# A nanobody against a Penicillium PiggyBac-derived protein: review of the mutants

The starting design was a 119-residue nanobody that lay mostly against loops of its target, a PiggyBac transposable element-derived protein domain-containing protein from Penicillium. All structures and rankings here are computed predictions of binding, and none was measured. Numbering runs sequentially along each chain rather than by an antibody scheme.

Target, possibly a single domain: MEKKSTTDVFMSIPPEDALEIARGRKTNVYRSYPLPATVRRIWFYTTAPLQFIEYVVCISHNELESNTGAKQSTYGYNIHQVWMLKHPIYLHQAISRGILKAPPRKYCWATQSFLDSCPFYRQYPVRGPKEIVW

Starting binder: QLQLQESGPGLVKPSETLSLTCTVSGGSVLSEDHLSGWIRQPPGKGLEWIGHIHHRGTAFYEPSLENRVTISVDTSKNQFSLKLSSVTAADTAVYYCARYTGSNKLDHRGQGTLVTVSS

In silico complex, binder last:
Amino acid sequence: MEKKSTTDVFMSIPPEDALEIARGRKTNVYRSYPLPATVRRIWFYTTAPLQFIEYVVCISHNELESNTGAKQSTYGYNIHQVWMLKHPIYLHQAISRGILKAPPRKYCWATQSFLDSCPFYRQYPVRGPKEIVW
Amino acid sequence: QLQLQESGPGLVKPSETLSLTCTVSGGSVLSEDHLSGWIRQPPGKGLEWIGHIHHRGTAFYEPSLENRVTISVDTSKNQFSLKLSSVTAADTAVYYCARYTGSNKLDHRGQGTLVTVSS
């Protein structure tokens, strides 16, 4: 049996939203379903035409006070770190390696073997250092 | 052995484009394990990260500057550059090129070059 993480999930995102996260223009993700409270990282599968895993984000769980136009999202997650994979993982590679069975519909758990081989903190930071020390 | 040296004009008129080049010697400008970046220090203020670029050519920028900044690499000259458009007096600062890993610890930096935005 594959050992599943309790902290890391895969989730689908459109390319435009992924780009807005990378630019720092989108700092929250909203969904109509809750993530388990133990989730700390979301690995985004970026949908067509890209069809790869490229960004992983560190999140905090927001309270249910979303008044952002009431558009299908009642569960919010603040993104406080963004990482870009050194090597994007294309959908066909993710499937052949047993990382994903298909594009995520809501979310699915990352396996511990994936996380051991691809730790998020070894990827490229999207933001510079918070404090620069000489 | 690795050294970074900033070059470019020290005086830029408001609304024009600030353009700086960092020349890397004693090593390659591109490495999978390193990021090449620009940092500035406005007078009397702390250091501000502008952006960085990794060896695959993707650049990331401070969000407040994103619409005005471009960082690029010229591997044939072993250089990377900064262009910051539409400058104002708020862009007056000492500009440093820097090289660091994903841990955000600076491995190397240039001596810095003062750029003044003034009529």

The binder's CDR1 and CDR2 covered target residues M84, K86, H87 and Y124 to V126, while CDR3 reached target P129, I132 and W134. The framework also took part, lying against target R127 and G128, surrounding I132 and W134, and forming a salt bridge with R23.

## Y61F

The first mutation removed the hydroxyl from binder Y61, a CDR2 residue that only grazed target R127. The mutant ranked about level with the starting design, which remained the best design so far. F61 was just as peripheral, suggesting that the hydroxyl contributed little.

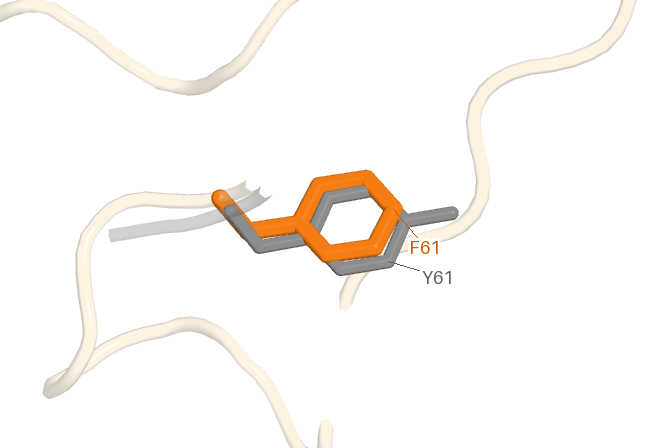
Y61F, with no target residue near enough to draw; close-ups show the old side chain in gray, the new one in orange and target residues in blue. Only one of the repeated predictions is pictured each time, with dashes for its possible hydrogen bonds; some don't hold up in repeat predictions, and the text doesn't count them.

## D33E

Binder D33 in CDR1, which formed a salt bridge with target K86, was lengthened to glutamate. The ranking hardly moved, and D33 stayed. E33 made the same bridge, so the flexible lysine seemed able to pair with an acid of either length.

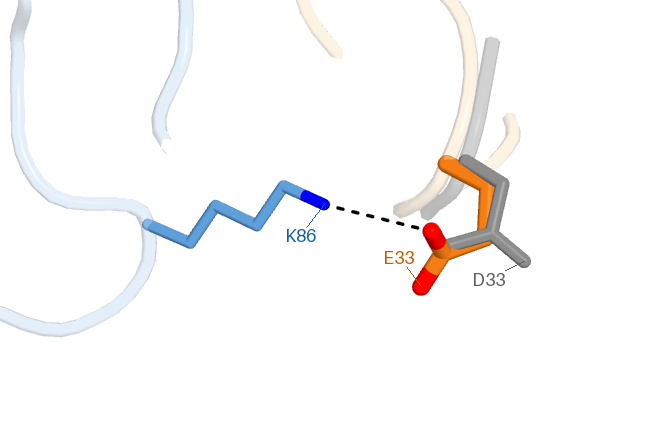
D33E beside target K86.

## F60L

Leucine replaced binder F60, a CDR2 residue whose ring rested on target M84 and V126. This mutant ranked far lower and was dropped. It had no reliable predicted pose, so its contacts could not be read. A plausible inference is that this hydrophobic patch needed the broad ring, and that leucine covered too little of it.

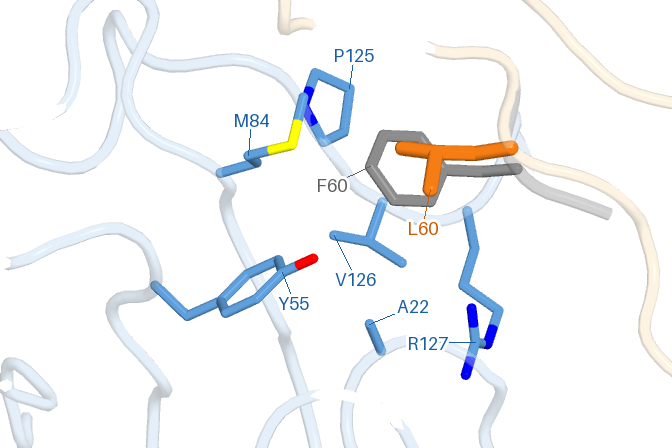
F60L among target A22, Y55, M84, P125, V126 and R127.

## D33W

Binder D33, the charged partner of target K86, became a bulky tryptophan. The result ranked lower than the starting design. W33 only brushed K86, and a new contact between binder F60 and target Y55 did not compensate. Since glutamate had been tolerated, loss of the salt bridge was the likely cost.

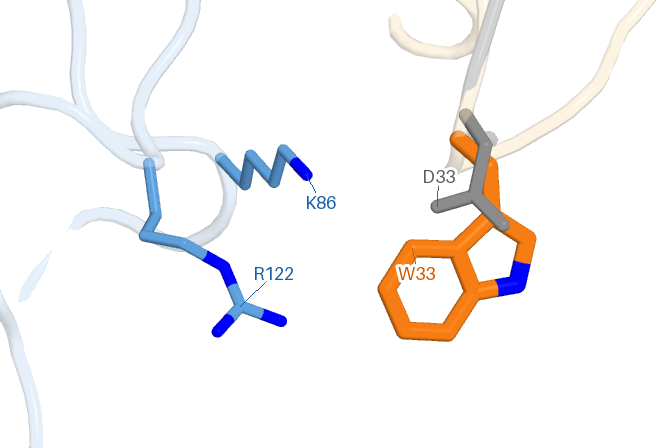
D33W with target K86 and R122.

## E32I

Isoleucine took the place of binder E32 in CDR1, which hydrogen-bonded to target H87 and, through its backbone, to target Y124. The ranking was essentially unchanged, and the mutation was not kept. I32 lay against H87 and preserved the backbone bond, while binder H55 lost its hydrogen bond to Y124. Either the two lost bonds mattered little or the new packing offset them.

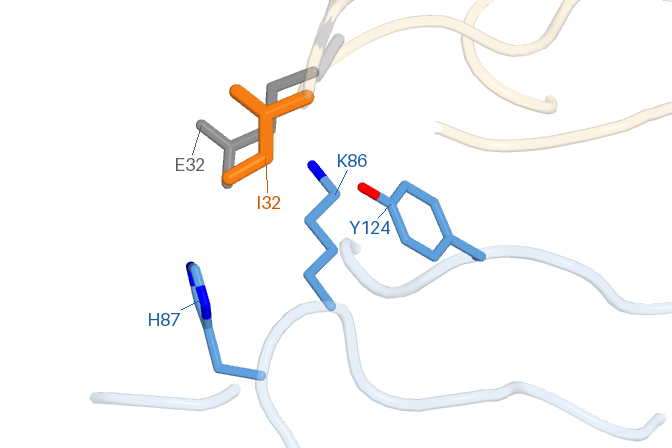
E32I with target K86, H87 and Y124.

## D33F

Phenylalanine was placed at binder D33, again replacing the acid paired with target K86. The mutant ranked lower and was set aside. F33 made only marginal contact with the lysine, although binder N104 gained a contact with target V133. Two aromatics had now fallen behind where a second acid had not, which pointed to charge as the useful property.

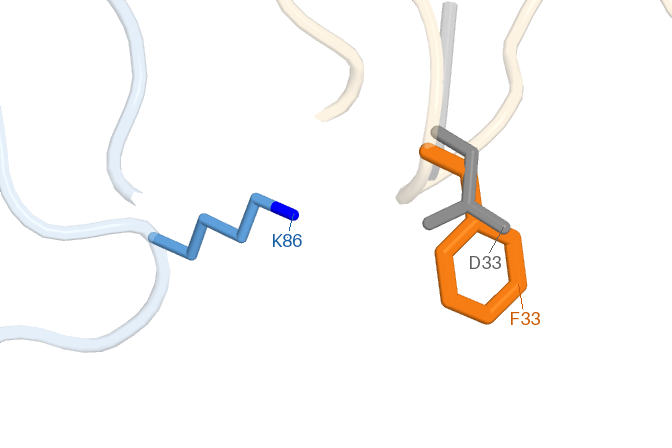
D33F beside target K86.

## N104V

In CDR3, binder N104 sat against target P129 and was changed to valine. The mutant neither rose nor fell appreciably, so N104 remained. V104 merely skimmed target P129, E131 and V133, suggesting that close packing here was not essential.

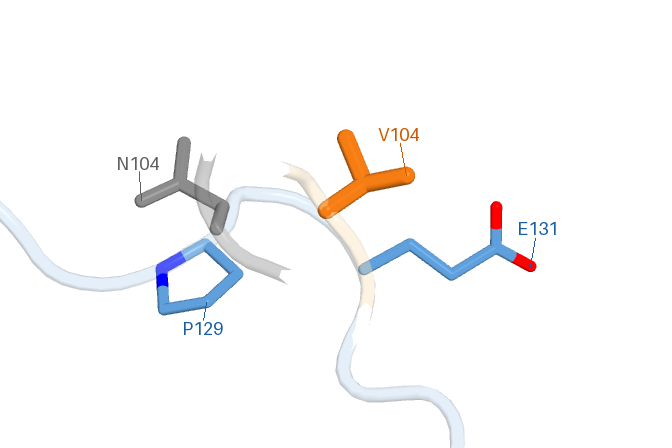
N104V near target P129 and E131, with the old binder laid onto the new pose.

## T58I

Binder T58, a CDR2 residue touching target M84, was exchanged for isoleucine. This ranked alongside the starting design and was not adopted. I58 touched the same methionine, and its added hydrophobic bulk apparently found nothing further to cover.

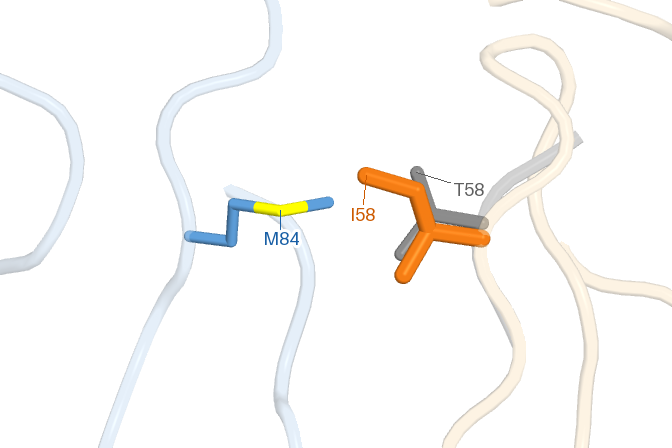
T58I beside target M84.

## N104G

Glycine removed the side chain of binder N104, which had rested on target P129. The ranking held steady, leaving the starting design in place. G104 had only faint contact with target P125 and P129. As with valine, the asparagine side chain appeared dispensable.

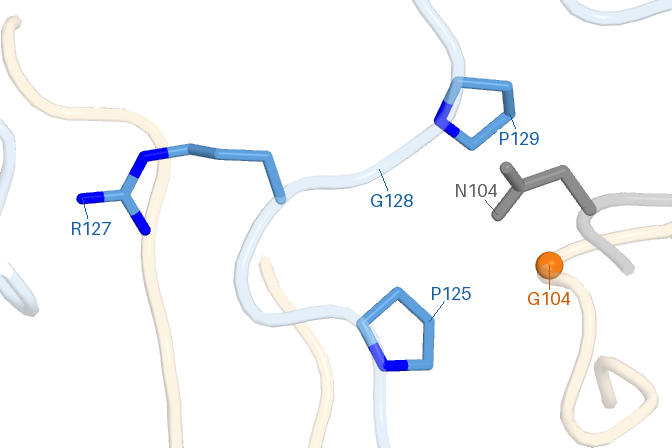
N104G with target P125, R127, G128 and P129.

## G102L

Binder G102 in CDR3, at the edge of contact with target W83 and P125, was given a leucine side chain. The mutant ranked higher and became the best design so far. L102 packed against target Y124 and P125, and covering those two rings with a hydrophobic side chain probably explains the gain.

Other contacts shifted too, and may have contributed. Binder N104 gained packing with target P125 and G128 and a hydrogen bond to the backbone of R127. The bonds from binder E32 and H55 to target Y124 disappeared, as did the contact between binder L106 and target I132. All later mutants carried G102L.

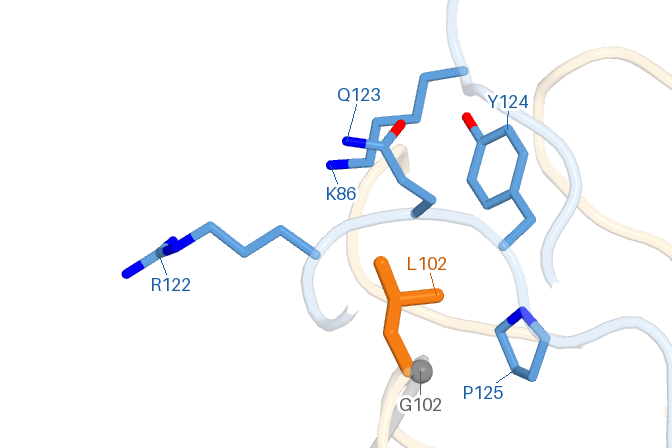
G102L with target K86, R122, Q123, Y124 and P125.

## H55Y

Binder H55 in CDR2, by now only lightly touching target Y124, became tyrosine. The mutant ranked about the same as the best design so far and was not retained. The larger ring engaged Y124 no more closely, which may explain the result. The backbone bond from binder E32 to Y124 returned without evident benefit.

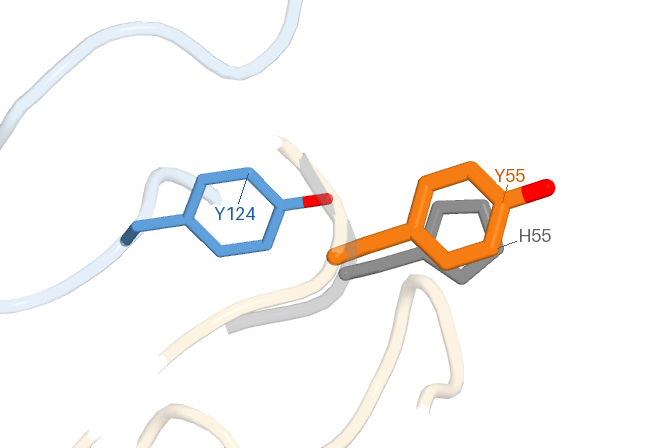
H55Y beside target Y124.

## L106P

Proline replaced binder L106, a CDR3 residue lying against target W134. No clear change in rank followed, and L106 stayed. P106 kept the contact, binder A98 also reached W134, and binder N67 formed a hydrogen bond with target R25. Either nonpolar side chain seemed adequate, though the contacts do not explain why the additions brought no gain.

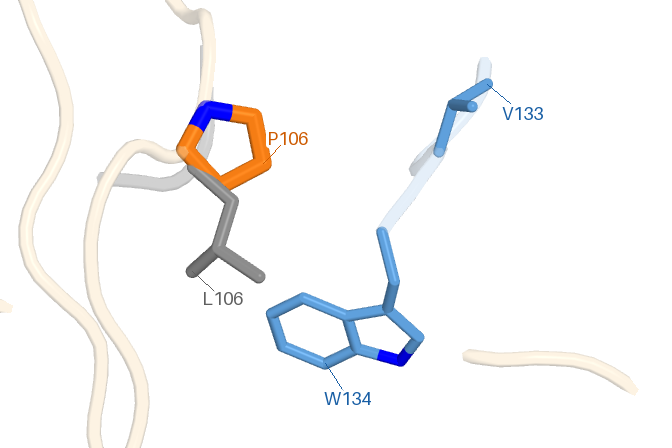
L106P with target V133 and W134.

## H54N

Binder H54 in CDR2, which touched both target M84 and Y124, was changed to the smaller asparagine. This ranked higher, making G102L with H54N the best design so far and the basis for later mutants. N54 kept only the Y124 contact, but binder F60 now reached target A22, and the backbone of binder Y61 hydrogen-bonded to target R127. The smaller residue may have let CDR2 settle more closely, with the benefit arising at its neighbours.

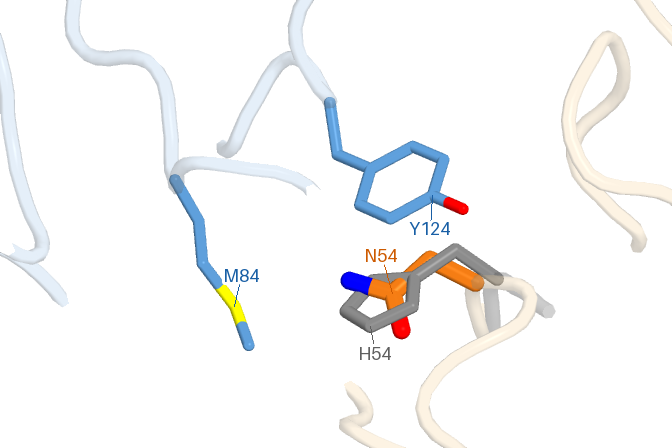
H54N with target M84 and Y124.

## Y61D

Aspartate replaced binder Y61, whose backbone was now bonded to target R127. The mutant ranked on a par with the best design so far and was not carried forward. D61 kept the bond, as a main-chain interaction allows. Its charge formed no salt bridge with the arginine, consistent with a side chain lying outside the interface.

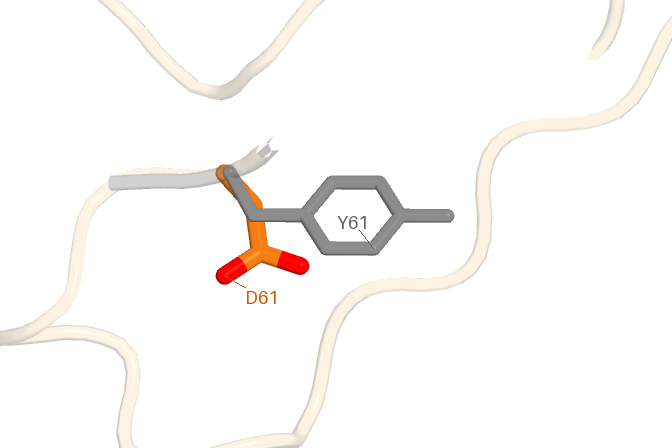
Y61D, with no target residue close enough to draw.

## Y61F with G102L and H54N

Phenylalanine was tried again at binder Y61, this time with the backbone bond to target R127 present. Once more the rank barely shifted, and Y61 remained. F61 only grazed R127. Losing the bond at no clear cost suggests that it was not, alone, the reason H54N had helped.

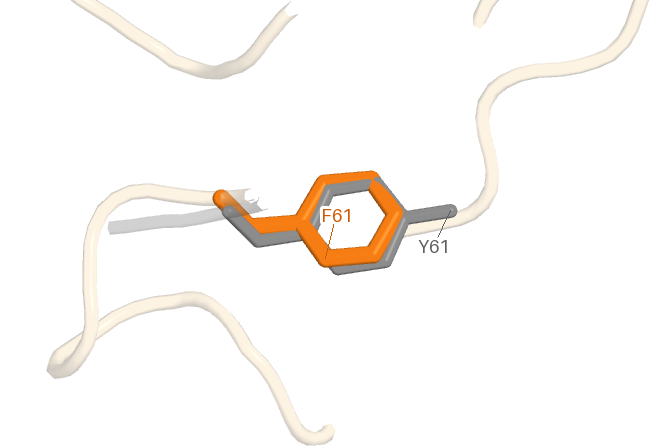
Y61F in the design carrying G102L and H54N, with no target residue within drawing range.

## E32V

Binder E32, now only in glancing contact with target K86, H87 and Y124, became valine. The two designs ranked much alike, so E32 was kept. V32 regained the backbone hydrogen bond to Y124. Together with E32I, this suggested that neither the charge nor that bond mattered much here.

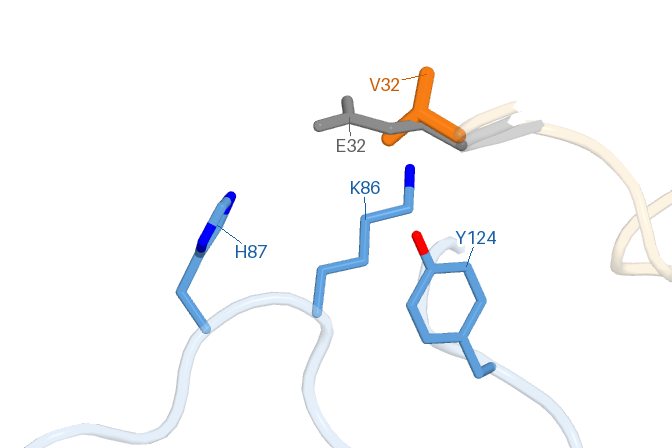
E32V with target K86, H87 and Y124.

## N104L

Leucine replaced binder N104, which hydrogen-bonded to the backbone of target R127 and lay against G128 and P129. The mutant ranked about even with the best design so far and was not adopted. L104 gave up the bond but packed against target P125, G128 and P129. That may have been an even trade, although the valine and glycine results suggest more simply that this position was permissive.

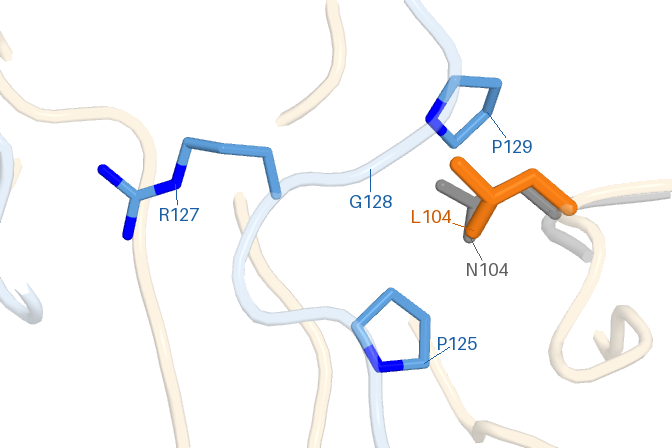
N104L with target P125, R127, G128 and P129.

## The final design

The best design overall carried G102L and H54N. It ranked far higher than the starting design, and its interface was predicted with confidence.

Final binder: QLQLQESGPGLVKPSETLSLTCTVSGGSVLSEDHLSGWIRQPPGKGLEWIGHINHRGTAFYEPSLENRVTISVDTSKNQFSLKLSSVTAADTAVYYCARYTLSNKLDHRGQGTLVTVSS

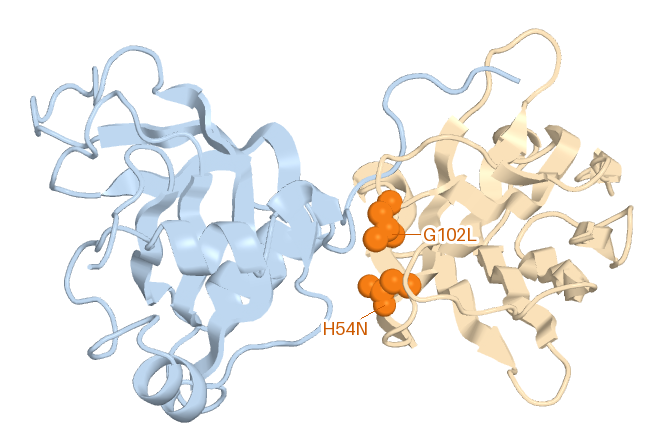
The final complex, with the target in pale blue, the binder in pale orange and the side chains from H54N and G102L as orange spheres.

## What this target wants from a binder

The predictions favor close coverage of the target loop from Y124 to P129. They preferred hydrophobic leucine to glycine at binder position 102, against target Y124 and P125, and compact asparagine to histidine at position 54. They also favor the aromatic ring of binder F60 over target A22, M84 and V126, and an acid, D or E, at binder position 33 to pair with target K86.

Other modelled contacts were never tested by mutation, so their individual worth is unknown. Binder I39, L47, Y96 and R109 surrounded target W134, binder W49 covered target R127 to P129, and binder H52 hydrogen-bonded to the backbone of target P125. Salt bridges joined binder R56 to target E54, and binder E66 to target R23 and R25.

Binder positions 32, 55, 58, 61, 104 and 106 accepted the substitutions tried without a clear change in predicted binding. The predictions argue against replacing the acid at position 33 with an aromatic residue and, most strongly, against reducing F60 to leucine.